Student: The target is the PqqA binding protein from Pseudomonadota: MSETTLNDIPQLRRGFRFQWEPAQNCHVLLYPEGMVKLNDSAAAILGQVDGDRSIAAIVAALRERFPESDGIEEDVLEFLEVARERSWIELH

The starting nanobody, numbered sequentially along its chain, is: QLQLVESGGGLVQAGGSMRLSCAASGTIVVRAVGWHRQAPGKQRELVAKIGGGDTYYDDSVKGRFTISRDNTKNTVYLQMNSLKVEDTAVYYCAADSLRNPPGSYWGQGTQVTVSS

Computed backbone of the complex, before any changes:
Amino acid sequence: MSETTLNDIPQLRRGFRFQWEPAQNCHVLLYPEGMVKLNDSAAAILGQVDGDRSIAAIVAALRERFPESDGIEEDVLEFLEVARERSWIELH
Amino acid sequence: QLQLVESGGGLVQAGGSMRLSCAASGTIVVRAVGWHRQAPGKQRELVAKIGGGDTYYDDSVKGRFTISRDNTKNTVYLQMNSLKVEDTAVYYCAADSLRNPPGSYWGQGTQVTVSS
């Protein structure tokens, strides 16, 4: 359960919501006991997570916004593994 | 761990120009990178940001400052034109952390002093 691959399909776990929070001027993850503030980069990745798209498709979408990136795939995988370890998302 | 080193600060006369550099020890292409400044006795404020979707400028610097990046050098620049005395501050570079998503990596800062 510690490895994340490009064929995996990420989905927010039940009870978590990704949204813009005007009072914090940033995107957040909301859950019953609290809130996690997200920097713009984490928010850009999480904003592509929909439970339908593979990680490969998420990387492709982000590559259109951030052309010429040798590290985009590694960054996306790194973040999504952190998100899985923290139980923010699950992978299918 | 990503390290950021700012350079290019110094003394400049009002009306002058200066270019700051923020060199990263690793890839920063997908990461939002911002320039912040802190004047004596004031809170640190975001001046300009590139990446994470959009380019942002604080109203006090629009039309005078330009943020840009050179991905082949993992470096972000802040071109500062038409400098004013009130632009005097320590300028910090910050890049988003993906391992600790609320957080950022910060440089140690570079002093910019604008004299009349």

Tutor: All the structures and outcomes here are computed predictions, untested by experiment.

Student: Is there any binding benefit from G51E in the nanobody?

Tutor: None. It's a predicted liability. G51, in CDR2, only grazes target F66, and with glutamate there the binder has no reliable placement. A negative charge may sit poorly between that aromatic ring and the target's acidic D40. The starting design remains the baseline.

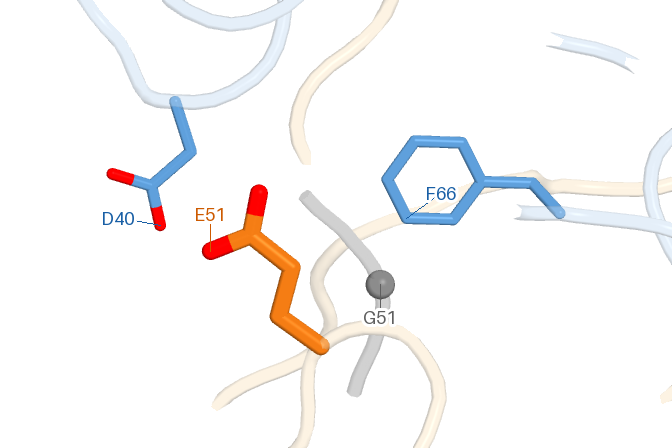
G51E near target D40 and F66, with the old side chain gray, the new one orange and target residues blue. Here and below, any dashes link polar atoms that lie close in one sampled model; the description keeps to bonds found in a majority of the models.

Student: What does P101D do to complex formation?

Tutor: It's predicted to leave it about the same. P101, in CDR3, hydrogen-bonds through its backbone to target N39 and rests against A42, F79 and W88. Aspartate trades those contacts for a salt bridge to target R86, while binder R31 loses its bridge to target D75. Gains and losses may roughly cancel, and the proline stays.

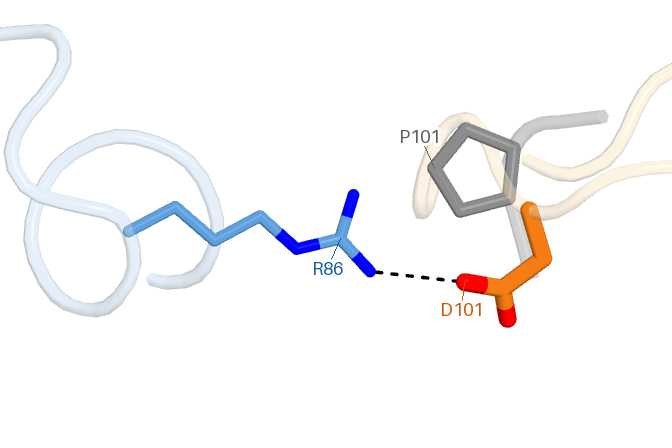
P101D and target R86, with the old binder laid onto the new pose.

Student: Could V30T with R99Y give the binder a tighter hold?

Tutor: No, a far looser predicted hold. V30, in CDR1, touches target I72 and D75, and its backbone bonds to S41. R99, in CDR3, lies against target E78, with a backbone bond to R86. The mutant has no dependable bound arrangement, so the blame can't be divided, and neither swap is kept.

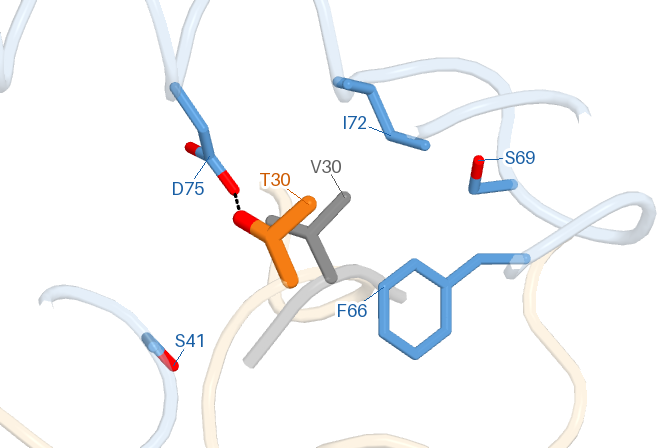
V30T among target S41, F66, S69, I72 and D75.

Student: Any binding benefit from G51F plus G52V?

Tutor: Yes, a large predicted benefit. Both CDR2 glycines make only glancing contact. F51 now lies against target D40, S41, A44 and F66, and V52 also meets F66. Binder L98 gains target A42 as well. The added nonpolar bulk probably covers surface that the glycines leave open, though this mutant alone can't say which swap matters. It becomes the baseline.

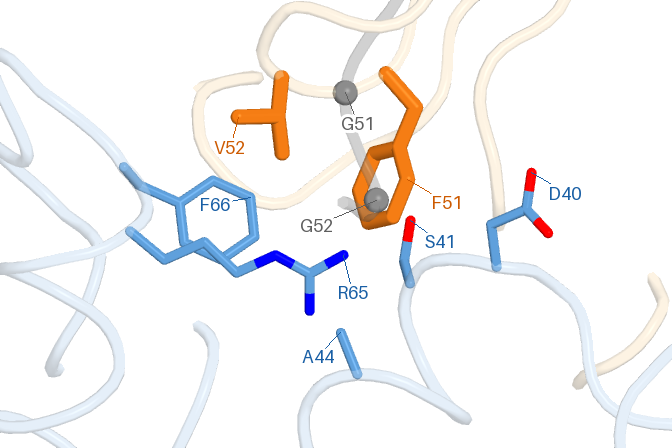
G51F and G52V with target D40, S41, A44, R65 and F66.

Student: Predict the outcome of A32T and D96H on complex formation.

Tutor: It's predicted to be strongly disfavoured. A32, in CDR1, touches target D40 and makes a backbone bond to S41. D96, in CDR3, hydrogen-bonds to the backbone of both, at the start of a target helix, where exposed amide groups generally welcome a carboxylate. The mutant can't be placed with confidence. Crowding or the loss of those bonds could be responsible, and both swaps are dropped.

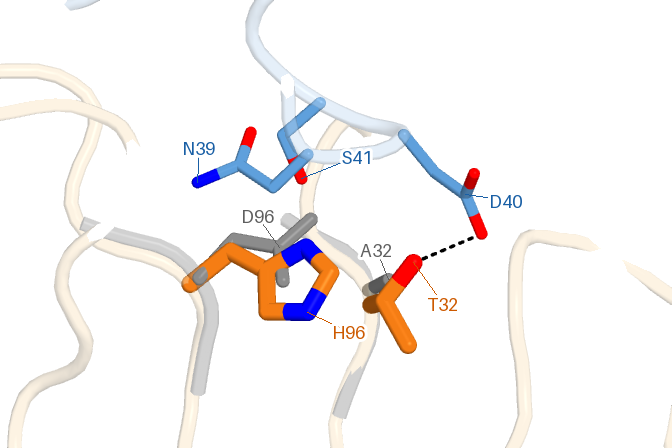
D96H and A32T beside target N39, D40 and S41.

Student: Could T27I with D96R tighten the hold?

Tutor: No, the modelled hold is much looser, so the baseline stands. T27, in CDR1, bonds to the backbone of target D70 and touches G71. Isoleucine lacks its hydroxyl, and arginine can't accept hydrogen bonds as binder D96 does. No convincing complex emerges. Losing D96 is again a suspect, but again it comes with another swap.

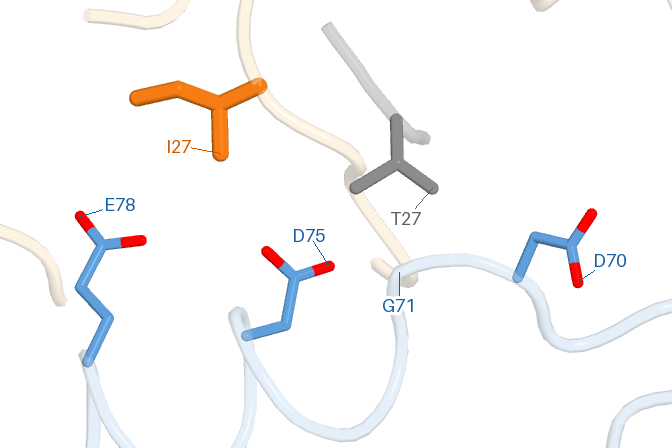
T27I with target D70, G71, D75 and E78, the mutant laid onto the earlier design's pose.

Student: Any benefit from V52G?

Tutor: Yes, a predicted benefit. Restoring glycine gives up valine's packing against target F66, but binder F51 now reaches target R65, and binder D54 forms a salt bridge with it. Glycine's flexibility may let CDR2 settle better. This is the new baseline, and since it differs from the start only by G51F, the phenylalanine earns the credit for the earlier gain.

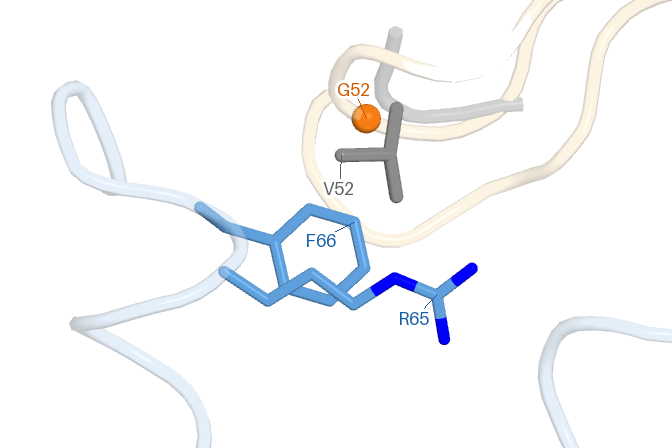
V52G next to target R65 and F66.

Student: How does S97Y affect complex formation?

Tutor: It's predicted to be heavily disfavoured. Serine and tyrosine at this CDR3 position make the same backbone hydrogen bond to target N39, so the contacts don't explain the drop. The serine stays.

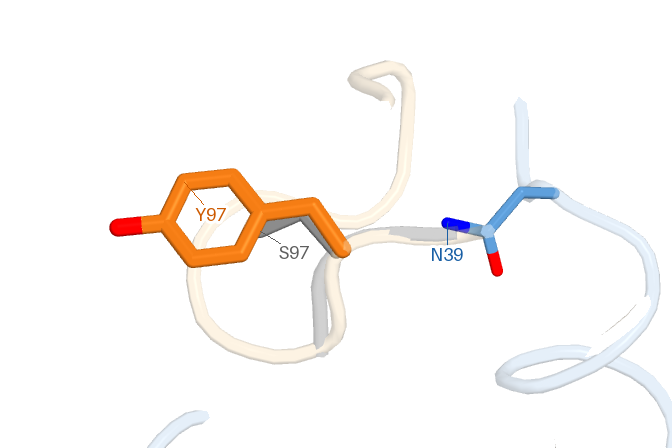
S97Y beside target N39.

Student: Could R31N give a tighter hold?

Tutor: No, a far looser one is expected. In the baseline, R31 of CDR1 forms salt bridges with D75 and E78 on a target helix. Asparagine is short and neutral, and the mutant finds no trustworthy position on the target. That acidic patch seems to need a long, positive partner, so R31 is retained.

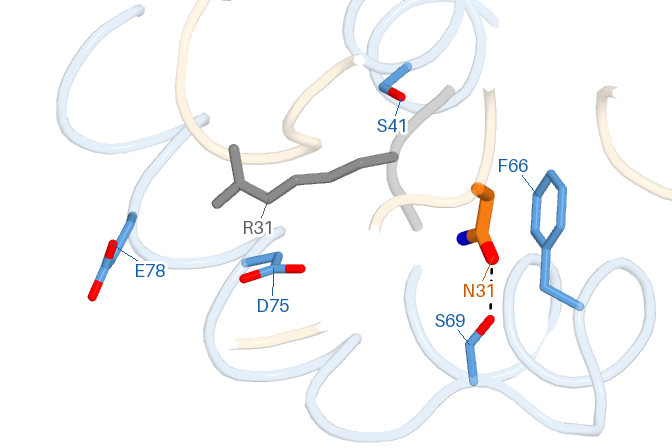
R31N with target S41, F66, S69, D75 and E78.

Student: Any binding benefit from D54R?

Tutor: No benefit and no harm are predicted. The salt bridge from CDR2 to target R65 gives way to two neighbouring positive charges, and binder F51 loses touch with R65, while binder V30 picks up target I45. The bridge apparently contributes little, or the new contact compensates. The baseline keeps D54.

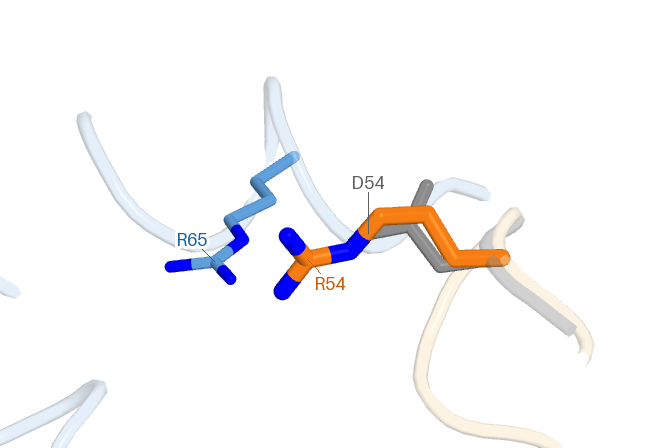
D54R beside target R65.

Student: Predict the effect of F51R on complex formation.

Tutor: It's computed to be strongly disfavoured. Phenylalanine spans target D40, S41, A44, R65 and F66. Arginine keeps only the packing against D40 and brings its charge close to R65. Taken with G51E, this suggests that the patch prefers a broad nonpolar ring to a charge of either sign. F51 stays.

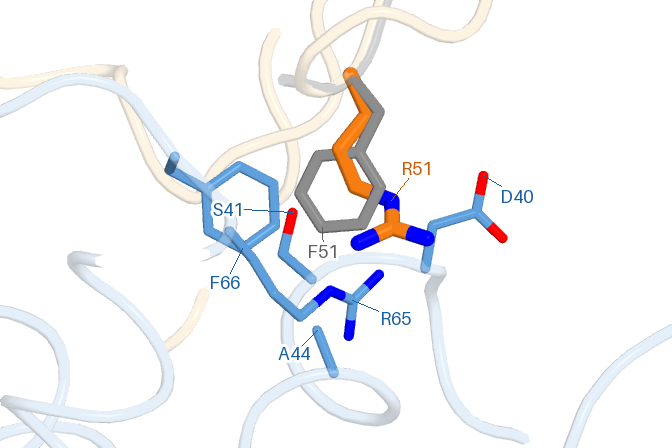
F51R among target D40, S41, A44, R65 and F66.

Student: Could V30N with R99Y strengthen the hold?

Tutor: No, the predicted hold is looser. N30 hydrogen-bonds to target D75 and still touches I72, but lacks valine's contact with F66 and backbone bond to S41. Y99 keeps the backbone bond to target R86 but gives up arginine's salt bridge to E78, and binder R31 loses its bridge there too. Leaving that acid unpaired may be costly, though neither swap is isolated. Both are set aside.

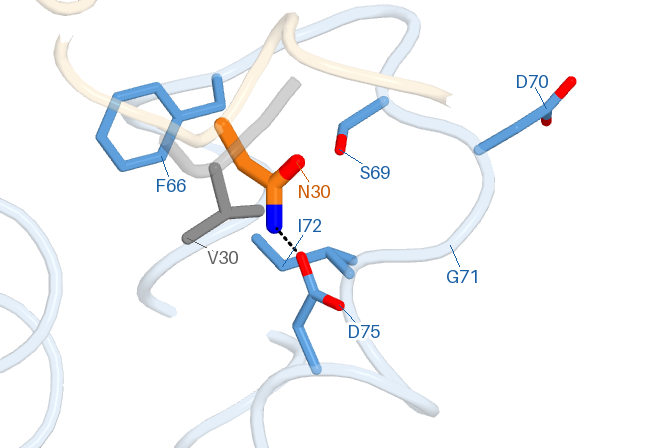
V30N with target F66, S69, D70, G71, I72 and D75.

Student: Any benefit from V29L together with D96G?

Tutor: None. The pair is a major predicted liability and isn't kept. V29, in CDR1, rests on target S69, while glycine at 96 removes the carboxylate that bonds to target D40 and S41. The binder's placement becomes uncertain. Every mutant lacking D96 fares much worse, which points to that residue without ruling out the accompanying swaps.

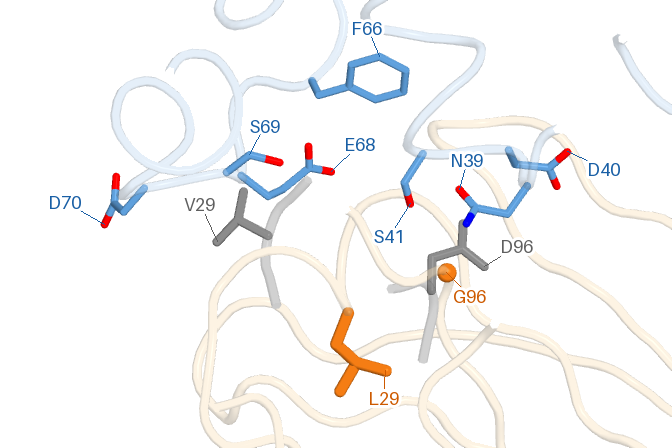
D96G and V29L with target N39, D40, S41, F66, E68, S69 and D70.

Student: What happens to complex formation with D54S and P101Y?

Tutor: It's predicted to be sharply disfavoured. S54 loses the bridge to target R65. Y101 touches target L38, N39, A42 and W88 but misses F79, and the backbone bonds from binder R99 to target R86 and from binder G103 to target N39 vanish. Since D54R gives up the same bridge harmlessly, a bulky tyrosine distorting CDR3 is the likelier cause, though unproven. The baseline is unchanged.

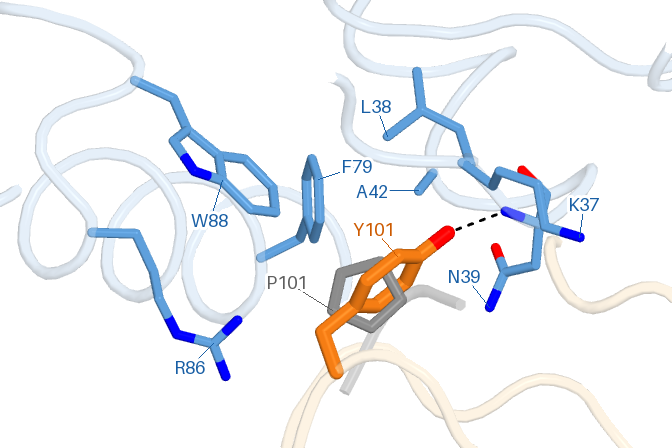
P101Y among target K37, L38, N39, A42, F79, R86 and W88.

Student: Could P102D give the binder a tighter hold?

Tutor: Yes, a tighter hold is predicted. Either residue at this CDR3 position merely brushes target K37 and N39, so direct contacts explain little. Binder P101 gains target V82, while binder F51 loses target R65. A subtle loop adjustment, or distant attraction to the target's K37, might help. P102D joins the baseline.

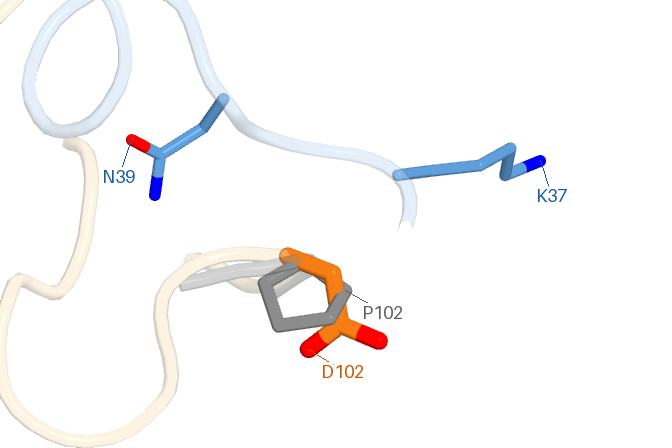
P102D near target K37 and N39.

Student: Any binding benefit from V30K plus N100W?

Tutor: None. It's a modelled liability. K30 touches target F66, G71 and I72 and bonds to the backbone of D70. However, binder T27 loses its own bond there, and position 30 loses its backbone bond to target S41. W100, like the asparagine, hardly reaches target N39 and R86, so its large ring seems to add little. Either swap could be responsible, and neither is carried forward.

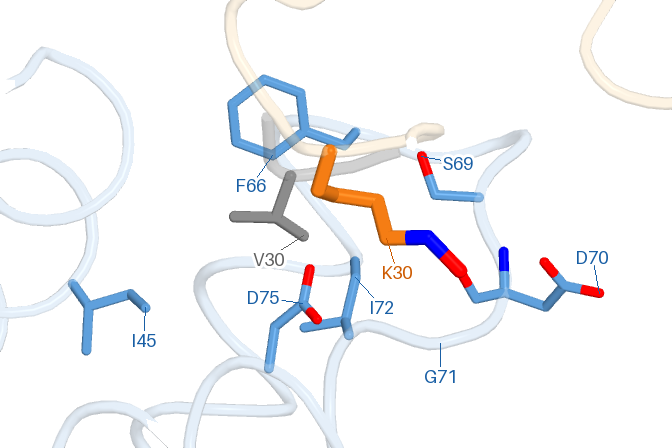
V30K with target I45, F66, S69, D70, G71, I72 and D75.

Student: Predict the outcome of L98S and R99E.

Tutor: Complex formation is predicted to be disfavoured. L98 nestles between two target helices, against S41, A42, I45, D75 and F79, whereas serine touches only E78. E99 keeps the backbone bond to target R86 but can't form a salt bridge with E78. Binder A32 and D96 also each lose a bond to target S41. Lost nonpolar packing and the reversed charge may both matter, and the baseline stands.

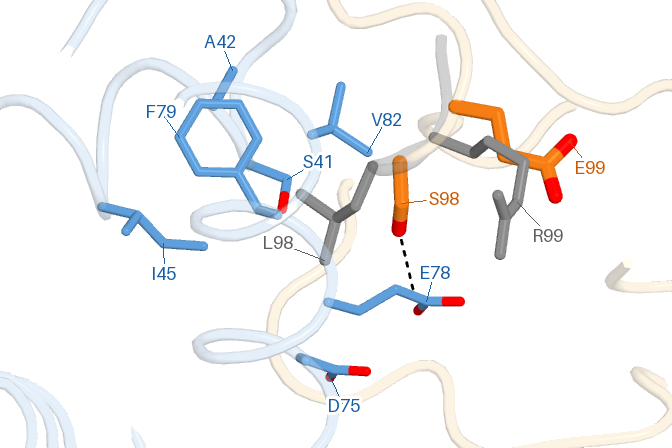
L98S and R99E with target S41, A42, I45, D75, E78, F79 and V82.

Student: Could V30Q tighten the hold?

Tutor: Yes, the computed hold is tighter. Glutamine keeps valine's contacts with target F66 and I72, adds G71 and D75, and hydrogen-bonds to S69 and D75. That apparently outweighs losing the backbone bond to target S41 and binder T27's bond to target D70. Its reach and neutral amide may fit better than threonine, asparagine or lysine, although each of those comes with a second swap. V30Q is kept.

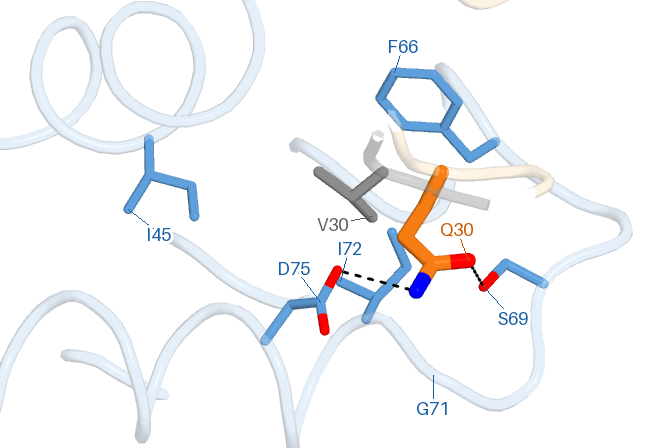
V30Q among target I45, F66, S69, G71, I72 and D75.

Student: Which design comes out best overall?

Tutor: The one carrying V30Q, G51F and P102D, which has a confidently modelled interface and is predicted to do far better than the start: QLQLVESGGGLVQAGGSMRLSCAASGTIVQRAVGWHRQAPGKQRELVAKIFGGDTYYDDSVKGRFTISRDNTKNTVYLQMNSLKVEDTAVYYCAADSLRNPDGSYWGQGTQVTVSS

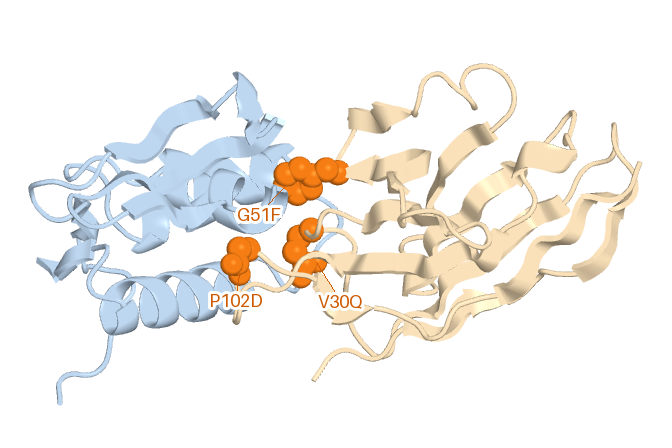
The whole final complex, with the target pale blue, the binder pale orange and side chains that differ from the start as orange spheres.

Student: So what does this target want from a binder?

Tutor: The predictions favour contributions from all three loops. In CDR1, that means glutamine at 30 to bond with target S69 and D75, and arginine at 31 to pair with target D75 and E78. In CDR2, it means phenylalanine at 51 across the patch around target A44 and F66, with glycine at 52. The charge at 54 seems to matter little.

In CDR3, they favour aspartate at 96 against the backbone of target D40 and S41, leucine at 98 between the helices, and arginine at 99 near target E78, though the evidence for these comes from paired swaps. Serine at 97 and aspartate at 102 are preferred for less obvious reasons, and 101 accepts proline or aspartate.

The predictions argue against a charge at 51, tyrosine at 97 and a short neutral residue at 31. More tentatively, they warn against replacing D96 or putting a bulky ring at 101.